A nanobody against a UPF0029 domain protein

The target was a UPF0029 domain-containing protein from the nematode order Rhabditida, and the sequence used may represent just one domain of it. The site lay where a helix runs beside several strands, presenting a mixture of aromatic, aliphatic and charged side chains.

Target sequence: MLENVGSPIIYTLVTMVKNFLEVKLVLERLLENPKIARATHNIYAYRIIQSKDGRITRLQNCFDDGETGASSKMLQLLEKMRADNVLVIVSRWYGGIHLGPDRFRHITNLTYDILSKLEA

The binder was a nanobody of 121 residues, with three variable loops called CDR1, CDR2 and CDR3.

Starting sequence: QVQLQESGGGLVQAGGSLRLSCAASGRTFSFDFMGWYRQAPGKERELVATINNGGSTDYADSVRGRFTIARDNAKNTVYLQMNSLNPEDTAVYYCNAFTFRRKGGKAGDYWGQGTQVTVSS

Modelled complex:
Amino acid sequence: MLENVGSPIIYTLVTMVKNFLEVKLVLERLLENPKIARATHNIYAYRIIQSKDGRITRLQNCFDDGETGASSKMLQLLEKMRADNVLVIVSRWYGGIHLGPDRFRHITNLTYDILSKLEA
Amino acid sequence: QVQLQESGGGLVQAGGSLRLSCAASGRTFSFDFMGWYRQAPGKERELVATINNGGSTDYADSVRGRFTIARDNAKNTVYLQMNSLNPEDTAVYYCNAFTFRRKGGKAGDYWGQGTQVTVSS
């Protein structure tokens, strides 16, 4: 369940993951693509449910690659939508359009749209 | 330029323990993930354990509960404590450091040379 939401300078990918090992493998596969590897910013956020001894715990984290606050806003969105077992990846290339401070809202809106379609 | 150096491999009896170490040197100071892969003869390399920048860990199902990964940020070193070893754990173990970002260096994978772990019956 991969979604590609494109704009001239932003690529967003949303995929399902069962555990943290799958998060690592997906990121590894994406980095084999030289375009992604050379992106100005690669950021991601994930939420994973683990069941242990009948207890449910969540593994969640995010990583900013110089886009201060962007990954944490994506994680907040996943929490708000109760999107579990999901990895969101955003790659940006500087050099076309300056989105300014609104880029965080744009990234969040695209992520929301993708996640909403996955629920349909 | 990032260099990873593994140590701690060797021969051990089934049921025993080993602790692997991997020291990172070079220009990078913050990886998204550090971890361990292993490759047994005739098999594909598999991810064994990983730890992210914030200290969260995960493990392959085959080692969960027996192996523990830990990170010492001050020394740029990651450790793999391997307990209750069995012959199926015999493999070359590779340290891996990984970043998905570009800032402060190149996005990419970095690998050590590997250290042999042999578990005898």

Every structure and outcome described here was a model prediction, not an experimental result. Residues are numbered sequentially along each chain, without an antibody numbering scheme, and substitutions always refer to the binder. Each design was built on the best so far, the incumbent, and compared with it. The starting nanobody, the first incumbent, could not be placed on the target with confidence.

The Phe33Val + Phe100Trp + Arg101Tyr substitutions were predicted to compromise affinity for the target. They shrank an aromatic residue in CDR1, enlarged one in CDR3 and removed the positive charge beside it. Neither this design nor the incumbent had a reliable pose, so contacts could not explain the decline.

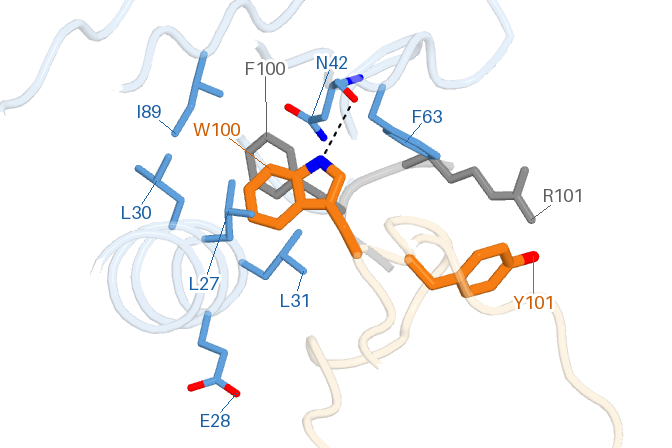
Phe100Trp and Arg101Tyr near target Leu27, Leu31, Asn42 and Phe63, with old side chains in gray, new ones in orange and target residues in blue. Throughout, dashed lines are the polar contacts of just the one model drawn; some don't hold up in repeat predictions, and the text doesn't count them.

With Asn52Trp + Phe98Trp + Phe100Trp, the complex was expected to be less stable. One tryptophan went into CDR2 and two into CDR3. Large rings can bury much surface, but only where there is room, and these produced no dependable placement to interpret.

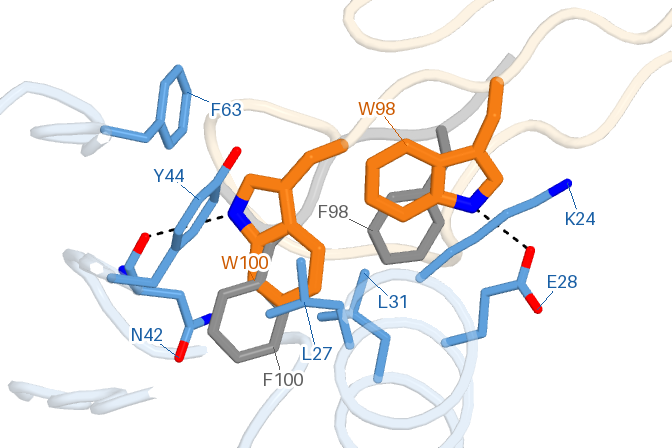
Phe98Trp and Phe100Trp with target Lys24, Leu27, Glu28, Tyr44 and Phe63.

Asp32Arg + Thr99Phe, applied to the same nanobody, yielded a looser predicted binder. Reversing a charge in CDR1 and adding a ring in CDR3 left the pose unresolved, and the starting sequence remained the incumbent.

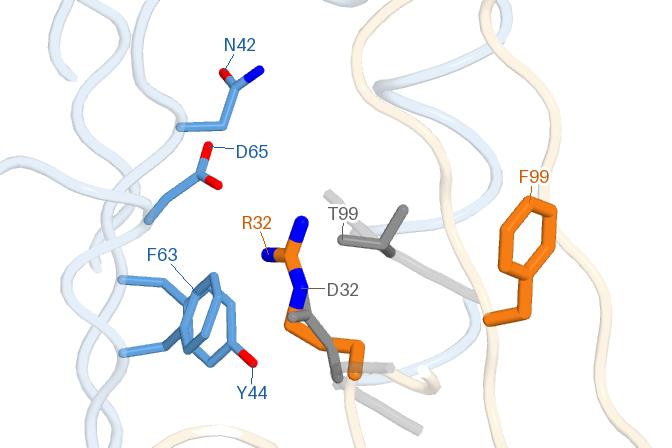
Asp32Arg and Thr99Phe with target Asn42, Tyr44, Phe63 and Asp65.

For Ser30Arg + Thr99Ala + Arg102Thr, the computed verdict was strongly stabilizing, and this design became the incumbent. The nanobody now had a defined pose, yet none of the new residues, one in CDR1 and two in CDR3, touched the target consistently. They may have acted indirectly by changing how the loops sat, although the contacts could not show this or single out one substitution.

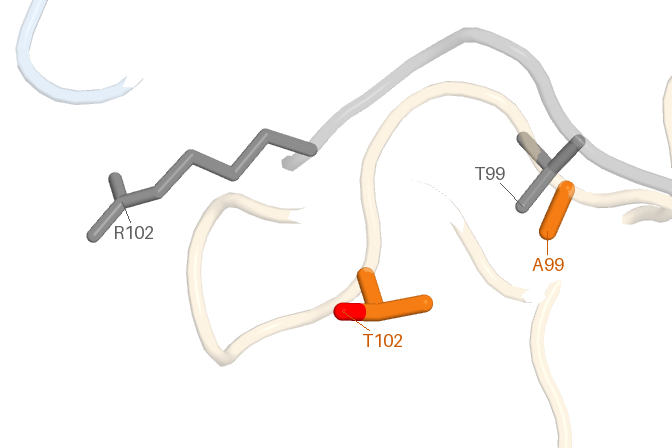
Arg102Thr and Thr99Ala, with the old binder laid onto the new pose and no target residue close enough to draw.

The Phe33Trp + Asp58Tyr + Phe100Leu substitutions sharply reduced predicted affinity. In the incumbent, binder Phe33 had rested against target Phe20, Val23, Lys24 and Tyr46, while binder Phe100 lay against target Leu27, Leu31, Asn42, Tyr44 and Phe63. Both rings thus bridged helix and strands. Binder Asp58, in CDR2, had hydrogen-bonded to target Gln50 and touched Phe20 and Leu59. Changing all three left no trustworthy pose, perhaps because the replacements fitted these places poorly.

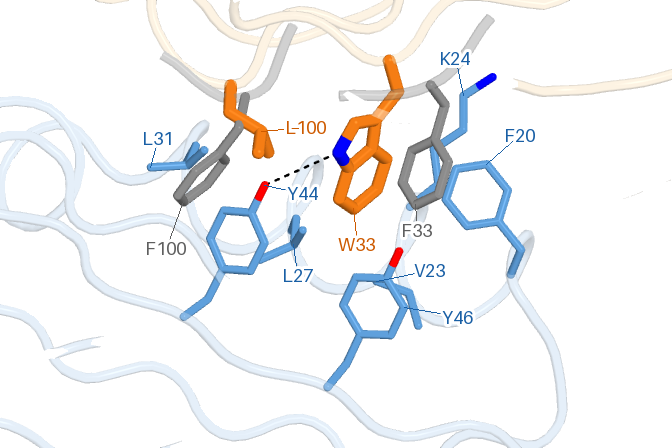
Phe33Trp and Phe100Leu among target Phe20, Val23, Lys24, Leu27, Leu31, Tyr44 and Tyr46.

Once the binder acquired Phe33Tyr + Phe98Arg, the modelled complex was far less stable. Binder Phe98, in CDR3, had lain along the target helix at Lys24, Leu27 and Glu28, and the pose became uncertain when it and Phe33 changed. Lysine and glutamate have nonpolar stems on which a ring can rest, so a charged neighborhood need not call for a charged partner. The hydroxyl added at position 33 may also have been hard to accommodate.

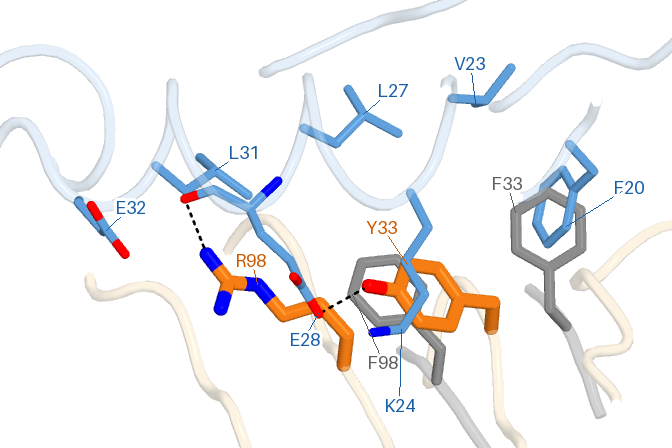
Phe33Tyr and Phe98Arg beside target Phe20, Val23, Lys24, Leu27 and Glu28.

Gly54Leu + Tyr59Phe + Phe100Trp gave a weaker predicted binder than the incumbent. Binder Trp100 kept the partners of the phenylalanine, reached target Ile43 and Ile89, and hydrogen-bonded to the backbone of target Leu27. In CDR2, Leu54 pressed on target Asn61, which glycine had only grazed, while position 59 still made no lasting contact. Further contacts appeared elsewhere, so the contacts did not explain the loss. Crowding or the removal of a flexible glycine might have cost more than they offered.

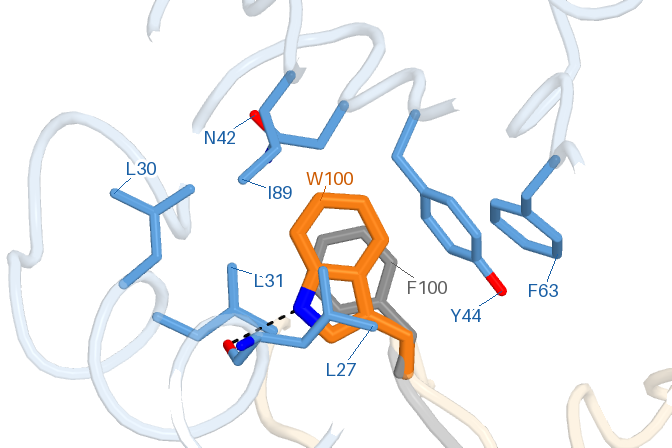
Phe100Trp surrounded by target Leu27, Leu31, Asn42, Tyr44, Phe63 and Ile89.

Asn53Asp + Thr57Val was judged strongly stabilizing for predicted binding, and both CDR2 substitutions were carried forward. Binder Asn53 had hydrogen-bonded to target Asn61, whereas Asp53 only brushed it. Position 57 stayed in marginal contact with target Phe20 and Leu59. A less polar side chain might have suited those hydrophobic neighbors, but the contacts did not account for so large a gain.

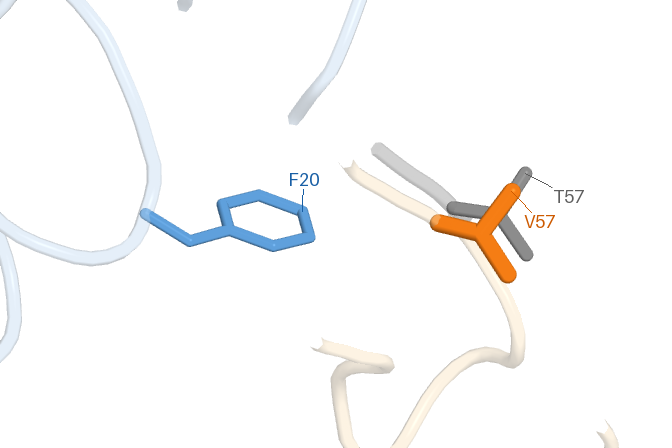
Thr57Val next to target Phe20.

The Phe33Gln + Asp53His + Asp58Ser substitutions severely compromised computed affinity. A reliable pose was lost. Binder Asp58 had by then been hydrogen-bonding to both target Gln50 and the backbone of target Phe20, a pair that the shorter serine would probably struggle to span. Glutamine also put a polar amide where Phe33 had met a largely hydrophobic patch. Position 53 had made little contact, though a role for it could not be excluded.

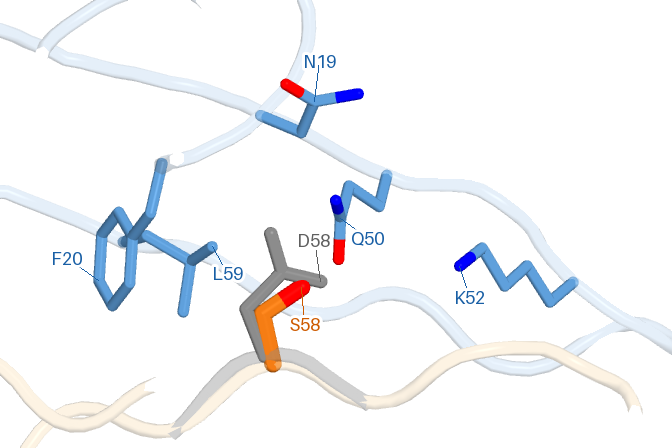
Asp58Ser, laid onto the earlier design's pose, with target Asn19, Phe20, Gln50, Lys52 and Leu59.

With Phe29Tyr + Asn52Asp + Val57Ala, the complex was predicted to be more stable, making this design the incumbent. Binder Asp52 kept the asparagine's contact with target Phe20 and its hydrogen bond to Tyr46, and added packing and a hydrogen bond with Asn61. A carboxylate can accept bonds from a hydroxyl and an amide at once, which plausibly helped, although the substitution was not tested alone. Binder Tyr29, in CDR1, made no stable contact, Ala57 remained peripheral, and Ser56 eased away from target Phe20.

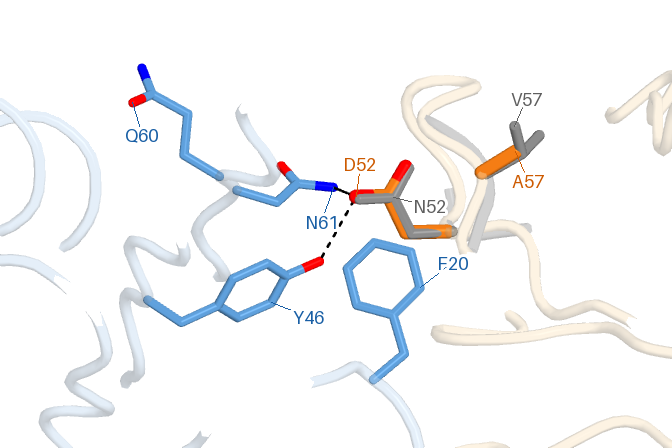
Asn52Asp and Val57Ala near target Phe20, Tyr46, Gln60 and Asn61.

Gly54His + Phe98Gln, introduced into this binder, yielded much looser predicted binding. The model could no longer place the nanobody confidently. Glutamine removed the ring that had covered target Lys24, Leu27 and Glu28, while histidine added bulk where glycine had just skimmed target Asn61. Either change could have been responsible.

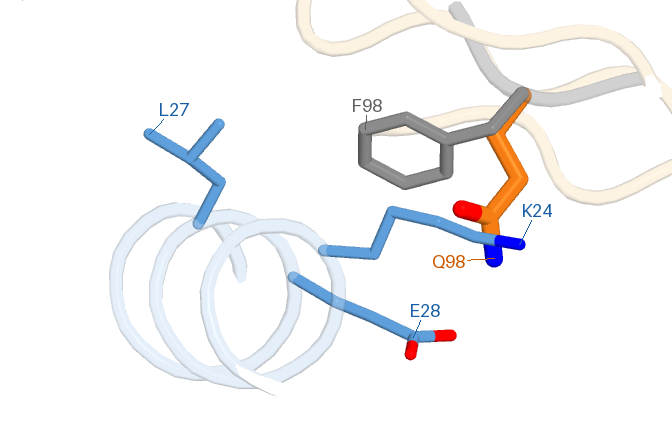
Phe98Gln facing target Lys24, Leu27 and Glu28.

For Phe98Tyr + Phe100Ala + Asp109Ser, the prediction was heavily destabilizing. Again there was no secure pose. Alanine could hardly fill the space that binder Phe100 had occupied between helix and strands. Serine gave up the salt bridge from binder Asp109, in CDR3, to target Lys24, though it also removed a negative charge close to target Glu28. Beside these changes, the effect of the modest Phe98Tyr substitution could not be judged.

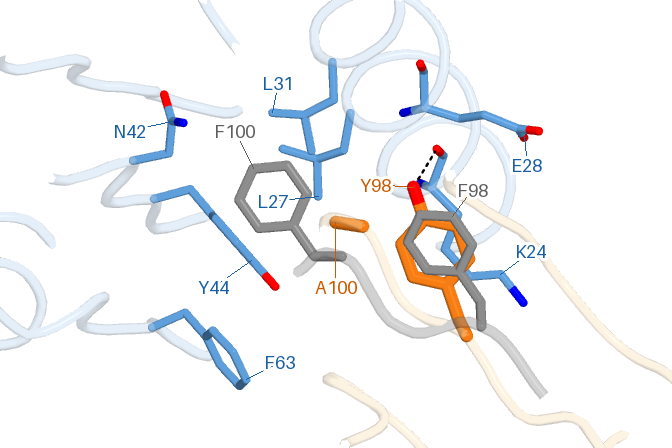
Phe98Tyr and Phe100Ala with target Lys24, Leu27, Glu28, Leu31, Tyr44 and Phe63.

The Arg30Asn + Asp52Asn + Ser56Gly substitutions lowered predicted affinity. Binder Arg30 had come to rest on target Phe63 in the incumbent, and asparagine did not maintain that contact. Restoring Asn52 kept the hydrogen bond to target Tyr46 but lost the one to Asn61, while position 56 remained at the fringe. This agreed with a benefit from Asp52 without isolating it.

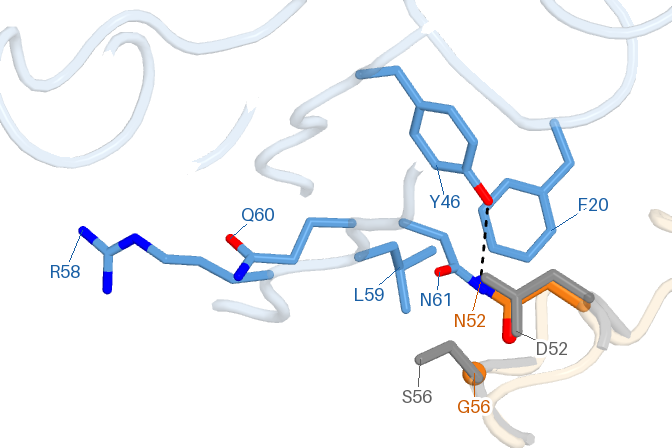
Asp52Asn and Ser56Gly near target Phe20, Tyr46, Leu59 and Asn61.

Given Arg30Leu + Arg101Asn + Gly105Leu, the binder was expected to form a far less stable complex. Binder Arg101 had formed a salt bridge with target Asp65, hydrogen-bonded to the backbones of Ala37 and Ala39, and leaned on Asn42 and Phe63. Asparagine has neither that reach nor that charge, which may explain why no confident placement remained. However, Arg30 was also replaced, and leucine added bulk where binder Gly105 had passed close to target Leu31 and Ala37.

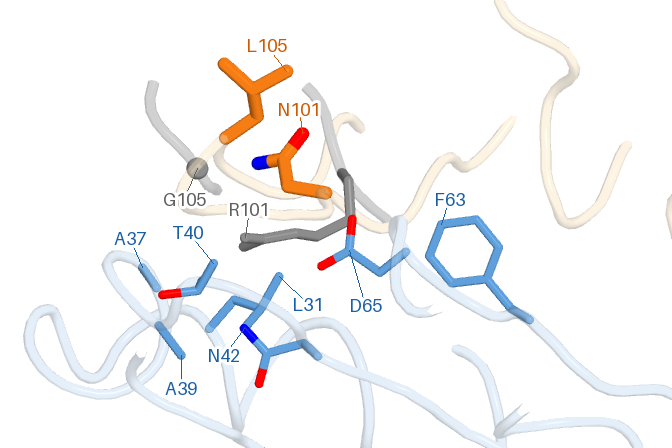
Arg101Asn and Gly105Leu, laid onto the earlier design's pose, with target Leu31, Ala37, Ala39, Phe63 and Asp65.

Phe33Ile + Phe98Lys + Arg101Phe produced a much weaker binder in the prediction. The pose again became unreliable. Two rings that had lain on the target helix were gone, and phenylalanine at position 101 could supply neither the salt bridge nor the side-chain hydrogen bonds of arginine. Any or all of these losses could have mattered.

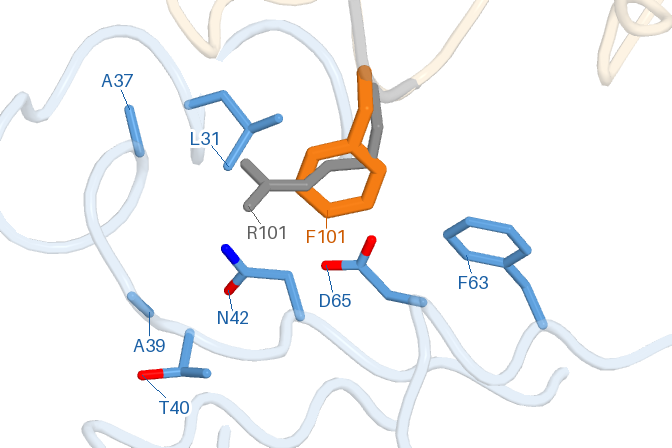
Arg101Phe, laid onto the earlier design's pose, with target Ala37, Ala39, Asn42, Phe63 and Asp65.

The best design overall was therefore the incumbent established by Phe29Tyr + Asn52Asp + Val57Ala. Relative to the start, it carried Phe29Tyr + Ser30Arg + Asn52Asp + Asn53Asp + Thr57Ala + Thr99Ala + Arg102Thr, with far better predicted binding and a confidently modelled interface.

Final sequence: QVQLQESGGGLVQAGGSLRLSCAASGRTYRFDFMGWYRQAPGKERELVATIDDGGSADYADSVRGRFTIARDNAKNTVYLQMNSLNPEDTAVYYCNAFAFRTKGGKAGDYWGQGTQVTVSS

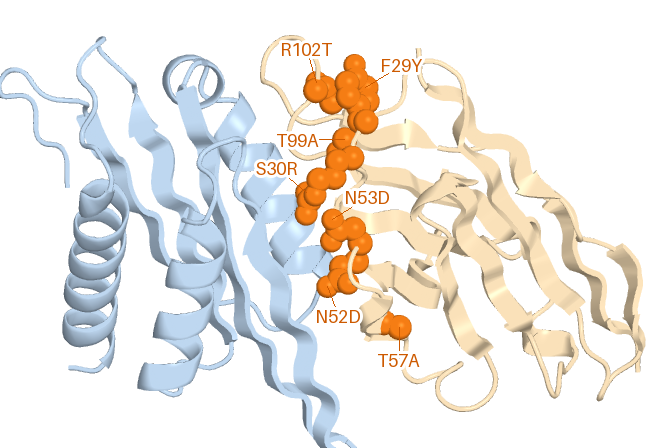
The whole final complex, with the target in pale blue, the binder in pale orange and side chains that differ from the start as orange spheres.

For this target, the predictions favored phenylalanines at binder positions 33, 98 and 100, covering the helix from target Phe20 to Leu31 and the neighboring Tyr44, Tyr46 and Phe63. Around these rings they favored well-matched polar groups on the binder: Arg101 for target Asp65 and the nearby backbone, Asp52 for target Tyr46 and Asn61, and Asp58 for target Gln50 and the Phe20 backbone. In the final model, binder Asp32 and Asp53 also hydrogen-bonded to target Tyr44 and Asn61, respectively, and Arg30 rested on target Phe63. Target Lys24 was engaged by binder Asn96 and Asp109, and target Lys52 by framework Asp61.

The predictions disfavored every design that replaced one of the three phenylalanines, even with another aromatic residue, as well as those that removed Arg101 or Asp58 or enlarged Gly54 or Gly105. Because substitutions always came in groups, these were patterns rather than verdicts on single residues. The predicted gains came from keeping the aromatic core intact while adjusting the loop residues around it.